# A minibinder for a DPANN ferredoxin, change by change

The target is a ferredoxin from the DPANN group of archaea, and the sequence shown may be one domain of a longer protein.

Target sequence: MAGFKIIYDRDACIGAAACAALDPERFEMNDDGKADLLKGKEDKPGLWILKIEELGEAQEAAESCPVDAIKIEEL

Starting binder sequence: SEEQRALKRELRRQARTAIRILRKILRAAKDSEELLRMIEESEEVRYLIRIVQRILRKVENDEEVSEKFFRELMEVNRRLAELFFEVRKAKKQN

Predicted structure:
Amino acid sequence: MAGFKIIYDRDACIGAAACAALDPERFEMNDDGKADLLKGKEDKPGLWILKIEELGEAQEAAESCPVDAIKIEEL
Amino acid sequence: SEEQRALKRELRRQARTAIRILRKILRAAKDSEELLRMIEESEEVRYLIRIVQRILRKVENDEEVSEKFFRELMEVNRRLAELFFEVRKAKKQN
């Protein structure tokens, strides 16, 4: 079954918050001012991965990031 | 120049983000006439939209742009995101 992988570099996040507004099911702002990737797993320090079956609003969230901290790969 | 073209691309991207967030705000408020009226009559929302329009006009007219415009749009998007969170929270409170 085809799917997608969200790759989120939390260390790069500058707190723009647009990702959390556009895709609130996947991104939520943390008290430290950066976004968290909900249900994501930390693949290595600062780099969060989440596999999803459907894009939904994740592409818009990725496009919103001014520092390109969010990337999506097709599996 | 390459620098100007790249910056204009980024400005368009952030302006598109602003429009998308505004749509999320309106969608979140759609079942509340009170929230919709507050948003539609908001001087702050009107001001934020005016900033987006001014910057887009400069890009479309092929005028010179600067990193200042990028920072302005980022602040616009941060404030719009905060408004979305406020609207969402208002819809959930009892």

Every structure and every verdict below is computed, not measured, so whether any of these designs really binds is unknown.

1. Field 'binding_change' for I21K/F70Y: decrease, and a large one by prediction. Residue 21 sits on the binder's first helix, where the starting isoleucine rests against A18 and L22 of the target. Residue 70 is on the fourth helix, where phenylalanine covers the target's P66. With both changes in, the model no longer places either new side chain with confidence, so no replacement contacts can be read. A likely reason is that lysine brings a positive charge to a spot that was greasy, though the pair was tested together and F70Y may share the blame. The starting design remains the running best.

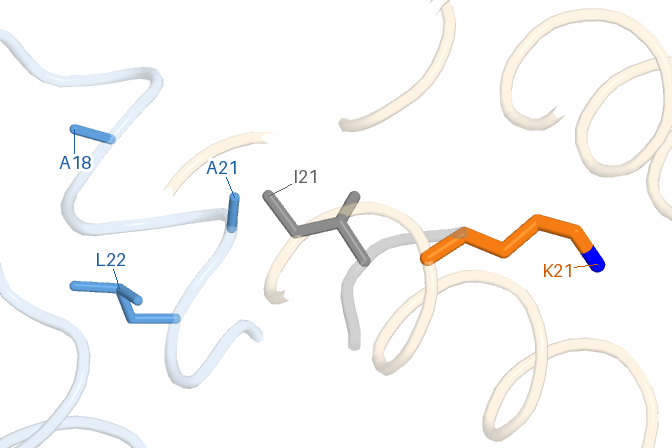
Close-up of I21K beside the target's A18, A21 and L22, with the old side chain in gray, the new one in orange and the target's residues in blue. In every panel, a dashed line is a polar contact in that particular model; a bond that most other predictions lack is treated as absent in the text.

2. Quick pass on K68R/E82Y: seems to help binding, by a plain margin in the prediction. Both positions are on helix 4. Residue 68 has no steady contact with the target as lysine or as arginine. Residue 82 is different: the original glutamate touches nothing lasting, while the new tyrosine lies against the target's A17. An aromatic ring offers a small nonpolar residue like alanine far more surface than a charged carboxylate does, which probably explains the gain, although the two changes were not separated. This variant becomes the running best, so R68 and Y82 carry forward.

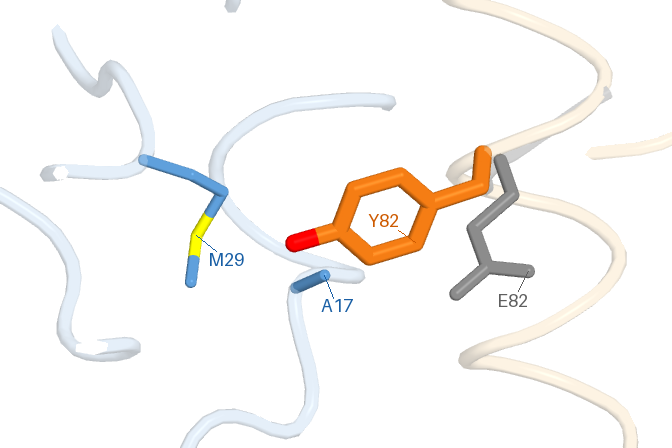
Close-up of E82Y, with A17 and M29 of the target.

3. The short version for E2P/M74V: likely better binding, again by a plain predicted margin. Residue 2 lies at the very start of helix 1 and has no steady contact with the target before or after. Residue 74, on helix 4, meets the target's P66 both as methionine and as valine. Valine is the shorter and less flexible of the two, and a compact nonpolar side chain may suit this proline better, but the listed contact is the same in both versions and E2P came along too. The contacts alone therefore do not settle the matter. P2 and V74 join the running best.

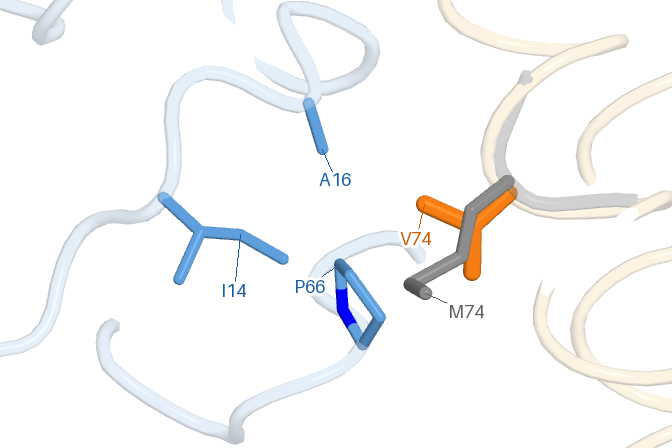
Close-up of M74V, with I14, A16 and P66 of the target.

4. Field 'binding_change' for R23E/R78Q: none, according to the prediction. Residue 23, on helix 1, has no steady contact with the target, and reversing its charge does not create one. On helix 4, R78 lies against the target's A16. Glutamine keeps that contact and its side chain adds a hydrogen bond to the backbone of G15. The extra bond brings no visible gain, perhaps because giving up arginine's longer side chain offsets it. The running best is unchanged.

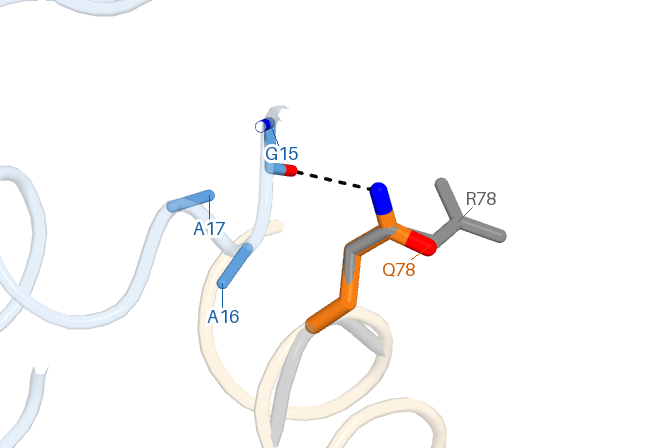
Close-up of R78Q, with G15, A16 and A17 of the target.

5. Quick pass on R20L/S66T: seems binding-neutral in the prediction. R20, on helix 1, forms salt bridges with the target's E60 and E63 and also lies along E60. Leucine has no charge, so both salt bridges go, and only the contact with E60 stays. S66 is in a loop away from the target, and threonine there is equally uninvolved. Losing two salt bridges without a penalty suggests that they are worth little in this model, as can happen when charged groups are exposed to water. The running best keeps R20.

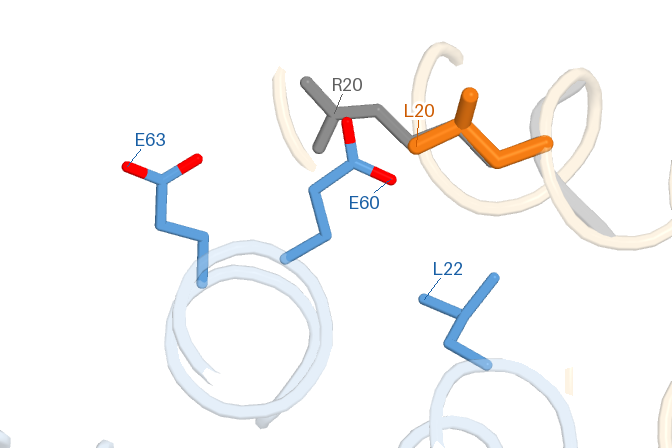
Close-up of R20L, with L22, E60 and E63 of the target.

6. The short version for R20K/I21V: likely no change. These neighbors on helix 1 do different jobs. Lysine at 20 keeps the positive charge, staying against the target's E60 and holding the salt bridge with E63, but not the one with E60. In the running best, I21 touches the target's A18, A21 and L22; valine, slightly smaller, keeps A21 and L22 and lets go of A18. Both replacements preserve the basic character of the original, one charged and one greasy, which fits the flat prediction. The running best stands.

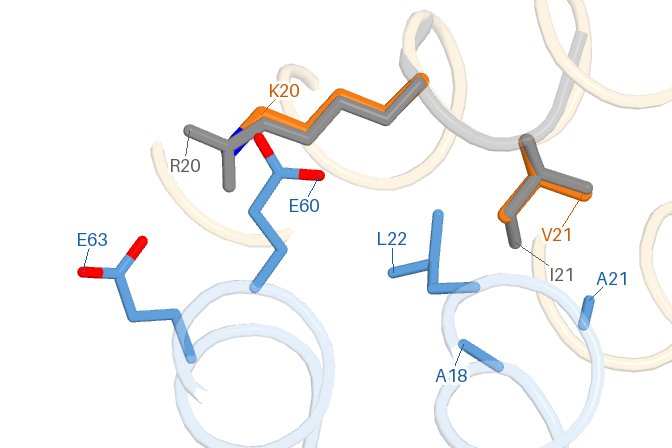
Close-up of R20K and I21V, with A18, A21, L22, E60 and E63 of the target.

7. Field 'binding_change' for K24Y/R78I: decrease, with a large predicted drop. K24 is on helix 1, where its side chain hydrogen-bonds to the backbone of the target's L22 and lies against that residue. Tyrosine still covers L22 but swaps the backbone bond for one to E60. At 78 on helix 4, isoleucine keeps the contact with A16. Nearby, the binder's I21 loses its hold on A21. The loss of lysine's positive charge near the target's acidic E57 and E60 may contribute, but the pair cannot be split. The running best stays put.

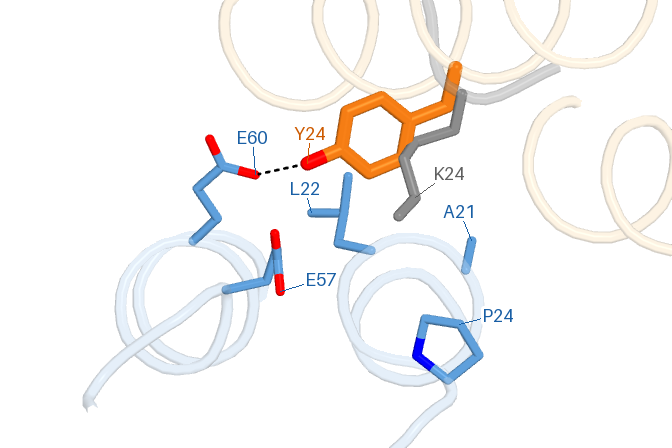
Close-up of K24Y, with A21, L22, P24, E57 and E60 of the target.

8. Quick pass on E3A/R78Q: seems binding-neutral, as predicted. Residue 3, near the start of helix 1, has no steady contact with the target as glutamate or alanine. R78Q appears here with a different partner and behaves as it did before: glutamine stays against the target's A16 and hydrogen-bonds to the backbone of G15. With two different partners and two flat results, glutamine looks like an acceptable stand-in for arginine at 78, without being an improvement. Nothing carries forward.

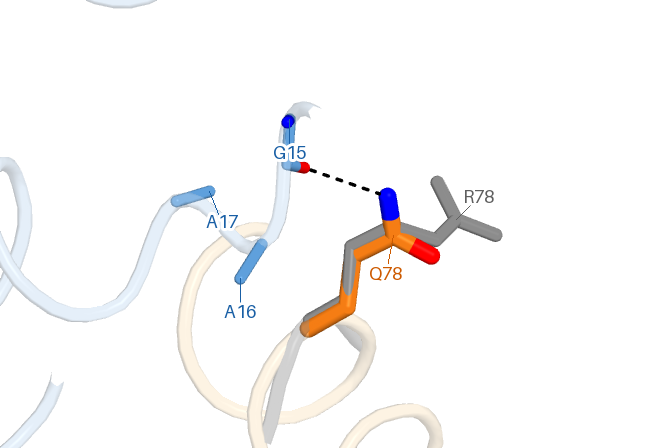
Close-up of R78Q, in the variant that also has E3A, with G15, A16 and A17 of the target.

9. The short version for V74M/A81V: likely worse binding, and by a large predicted margin. Both residues are on helix 4. V74M brings back the starting methionine, which still meets the target's P66. A81 is a small residue against A17, and valine there reaches A18 and A21 as well. Yet contacts vanish on helix 1: Q14 leaves P66, and I21 leaves both A18 and A21. One reading is that valine's extra bulk pushes the two surfaces out of register, so local gains cost more elsewhere. The running best keeps V74 and A81.

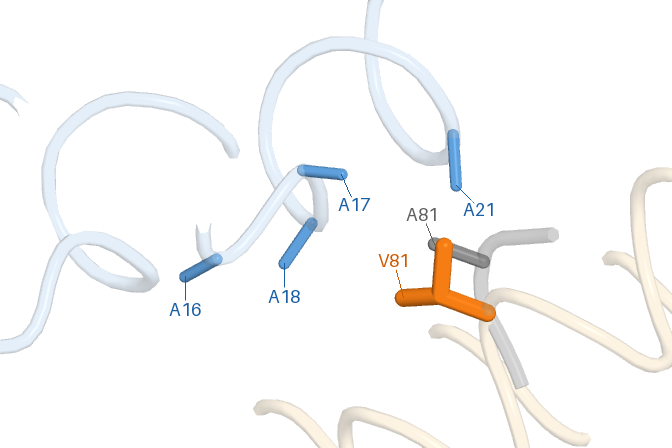
Close-up of A81V, with A16, A17, A18 and A21 of the target.

10. Field 'binding_change' for I21S/Y82L: decrease, a large one in the prediction. I21 on helix 1 touches the target's A18, A21 and L22, while Y82 on helix 4 lies against A17. Neither serine nor leucine is placed confidently, so their contacts cannot be read. Serine is small and polar, and it probably gives up much of the nonpolar contact that isoleucine supplies. Leucine is still greasy but has no aromatic ring, and its share of the loss is unknown. The running best is unchanged.

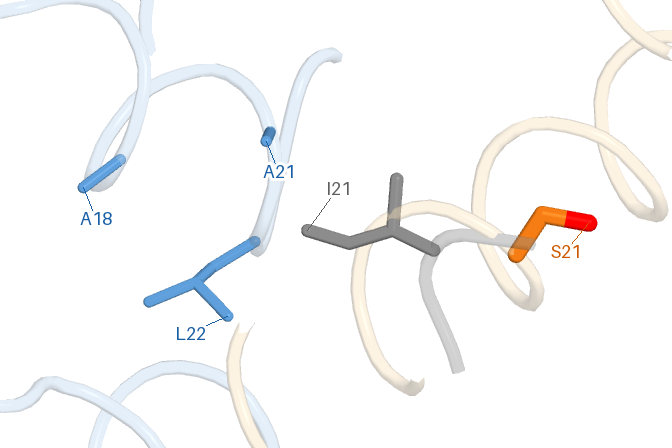
Close-up of I21S, with A18, A21 and L22 of the target.

11. Quick pass on K24Y/F70Y: seems to hurt binding, by a plain predicted margin. At 24 on helix 1, tyrosine again covers the target's L22 and hydrogen-bonds to E60, in place of lysine's bond to the L22 backbone. At 70 on helix 4, tyrosine keeps the contact with P66 and its side chain gains a hydrogen bond to that residue's backbone. Meanwhile, the binder's R20 loses its salt bridge with E60. The new bonds evidently do not make up for what goes, and replacing lysine's charge beside acidic residues is a plausible cause. The running best keeps K24 and F70.

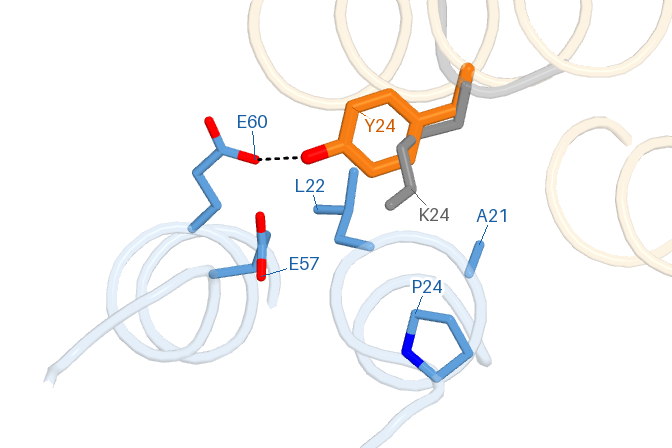
Close-up of K24Y, in the variant that also has F70Y, with A21, L22, P24, E57 and E60 of the target.

12. The short version for R78A/F85Y: likely worse binding, with a large predicted loss. Both positions are on helix 4. Cutting R78 back to alanine leaves only a faint touch on the target's A16. F85 normally nestles among A20, A21 and M29, and tyrosine in its place holds no steady contact at all. Y82 also comes away from A17. Tyrosine differs from phenylalanine by one hydroxyl, and that polar group is probably unwelcome among such nonpolar neighbors, though R78A may add to the damage. The running best stays as it was.

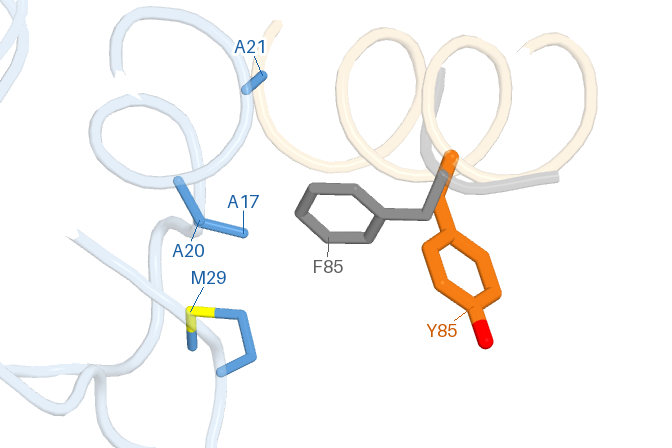
Close-up of F85Y, with A17, A20, A21 and M29 of the target.

13. Field 'binding_change' for R13Q/F70V: none, by prediction. R13, on helix 1, has side-chain hydrogen bonds to the backbones of the target's E63 and C65 and a salt bridge with D68. Glutamine keeps only the bond to E63, and lies against that residue. On helix 4, valine at 70 is too short to hold a steady contact with P66, and Q14 lets go of P66 too. So much lost contact with no predicted cost is a puzzle that the contacts do not explain. The running best is kept.

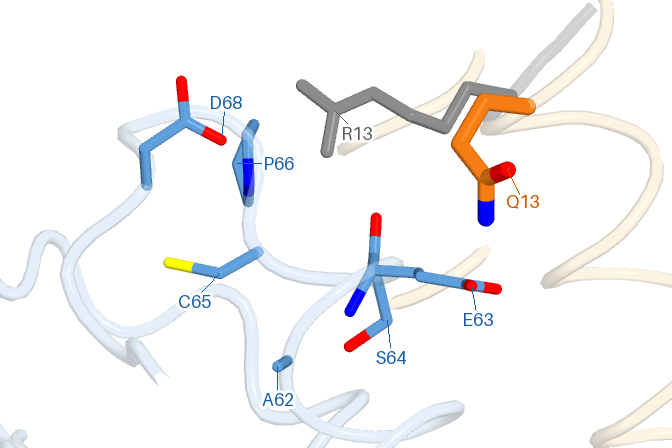
Close-up of R13Q, with A62, E63, S64, C65, P66 and D68 of the target.

14. Quick pass on T17P/V74M: seems to hurt binding, and heavily, in the prediction. T17 is in the middle of helix 1, against the target's S64, and proline still touches S64. Methionine at 74 still meets P66. The shifts are in the neighbors: R16 gains a salt bridge with E63 while R20 loses its own, and K24 trades its bond to the L22 backbone for contact with A21. Proline cannot supply the usual backbone hydrogen bond within a helix, so a disturbed helix 1 is the likeliest culprit. The running best keeps T17 and V74.

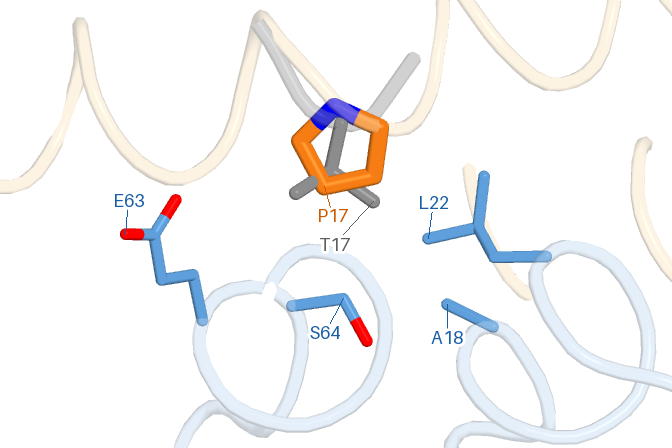
Close-up of T17P, with A18, L22, E63 and S64 of the target.

15. The short version for I21K/K24D: likely worse binding, by a large predicted margin. Both changes are on helix 1. I21 sits among the target's A18, A21 and L22, and K24 hydrogen-bonds to the backbone of L22. Neither new side chain is placed with confidence. Lysine puts a charge in a nonpolar spot, and aspartate puts a negative charge near the target's acidic E57, so both look ill-suited on simple chemical grounds. The running best is untouched.

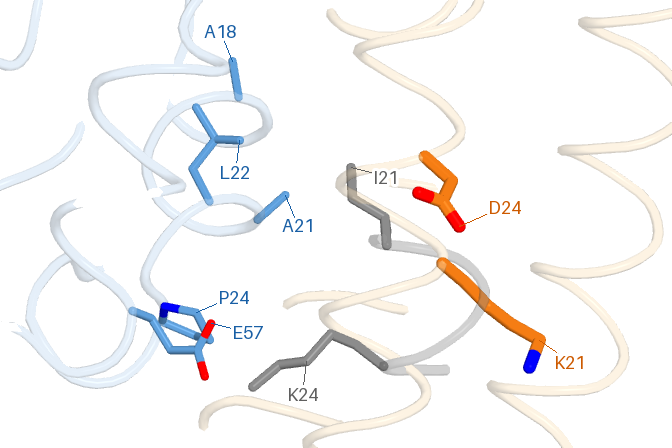
Close-up of I21K and K24D, with A18, A21, L22, P24 and E57 of the target.

16. Field 'binding_change' for Q14E/Y82M: decrease, plain in size and predicted like the rest. On helix 1, Q14 hydrogen-bonds to the backbone of the target's S64 and rests on P66; glutamate only grazes both. On helix 4, Y82 lies against A17, and methionine makes just a faint contact there. Glutamate's negative charge close to the target's E63 may be part of the problem, as may the loss of the tyrosine ring. Q14 and Y82 stay in the running best.

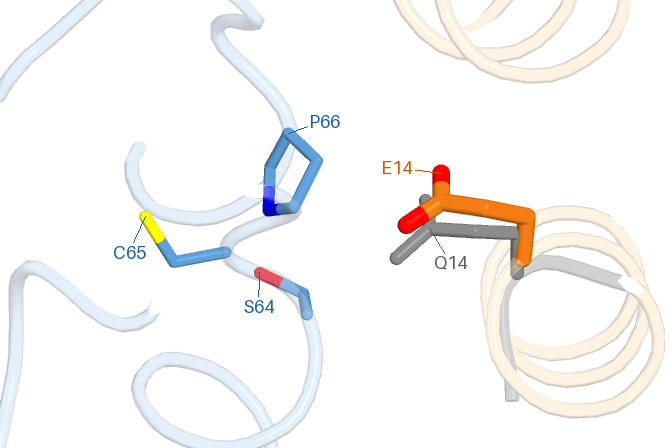
Close-up of Q14E, with S64, C65 and P66 of the target.

17. Quick pass on K24I/N77I: seems to hurt binding, with a large predicted drop. Isoleucine at 24 on helix 1 gives up both contacts with the target's L22 and settles against A21. On helix 4, N77 hardly meets A16, whereas isoleucine there covers A16 and A18. Elsewhere, Q14 loses its bond to the S64 backbone and R20 its salt bridge with E63. Added greasy contact does not rescue the variant, perhaps because isoleucine cannot hydrogen-bond as lysine does. The running best holds.

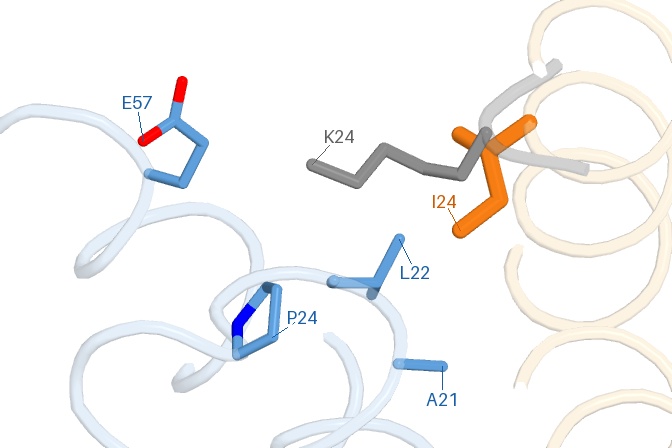
Close-up of K24I, with A21, L22, P24 and E57 of the target.

18. The short version for A81Q/F85Q: likely worse binding, and the predicted loss is large. Both residues are on helix 4. Glutamine at 81 keeps the contact with the target's A17 and adds A21. Glutamine at 85 loses all steady contact with A20, A21 and M29. R20 also drops its salt bridge with E60, and Y82 leaves A17. A polar side chain is a poor match for the nonpolar pocket that F85 fills, which probably accounts for some of the loss. The running best keeps A81 and F85.

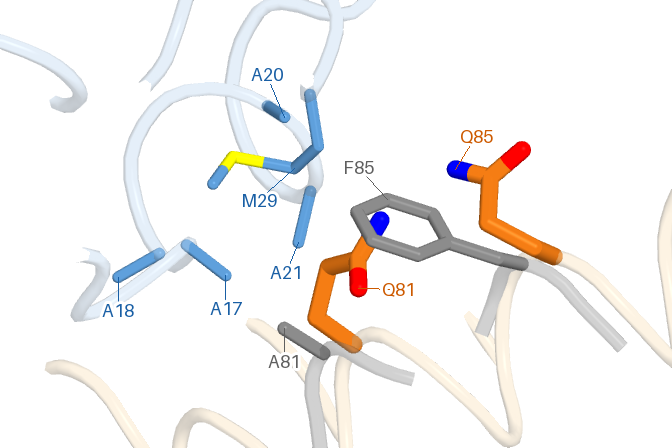
Close-up of A81Q and F85Q, with A17, A18, A20, A21 and M29 of the target.

The overall best is therefore the variant from the third paragraph, which differs from the start by E2P, K68R, M74V and E82Y. It is predicted to be far better than the starting design.

Final binder sequence: SPEQRALKRELRRQARTAIRILRKILRAAKDSEELLRMIEESEEVRYLIRIVQRILRKVENDEEVSERFFRELVEVNRRLAYLFFEVRKAKKQN

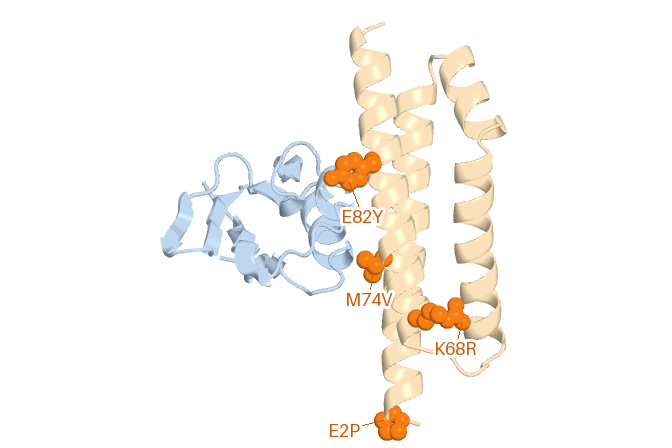
The whole final complex, with the target in pale blue, the binder in pale orange and the side chains that differ from the start as orange spheres.

What does this target want from a binder? The predictions favor two helices with distinct jobs. On helix 1, position 21 calls for a medium-sized nonpolar side chain: valine passes for isoleucine, while variants with lysine or serine fall far behind. Position 24 favors lysine, since every variant with tyrosine, isoleucine or aspartate there does worse, though always with a second change. Glutamine at 14 looks worth keeping, and proline at 17 is best avoided. Positions 13 and 20 are more forgiving than their salt bridges suggest.

On helix 4, position 85 favors phenylalanine against A20, A21 and M29; even tyrosine is a risk. Position 81 seems to want a small residue, and 82 an aromatic one, as tyrosine beats glutamate and the variants with leucine or methionine lose ground. Valine is the safer choice at 74. Position 78 accepts arginine or glutamine, and position 70 remains unclear. Most of these lessons come from paired changes, so they are leanings rather than rules. The broadest one is that a new contact is no guarantee of a better prediction: several variants gain one locally and still lose overall.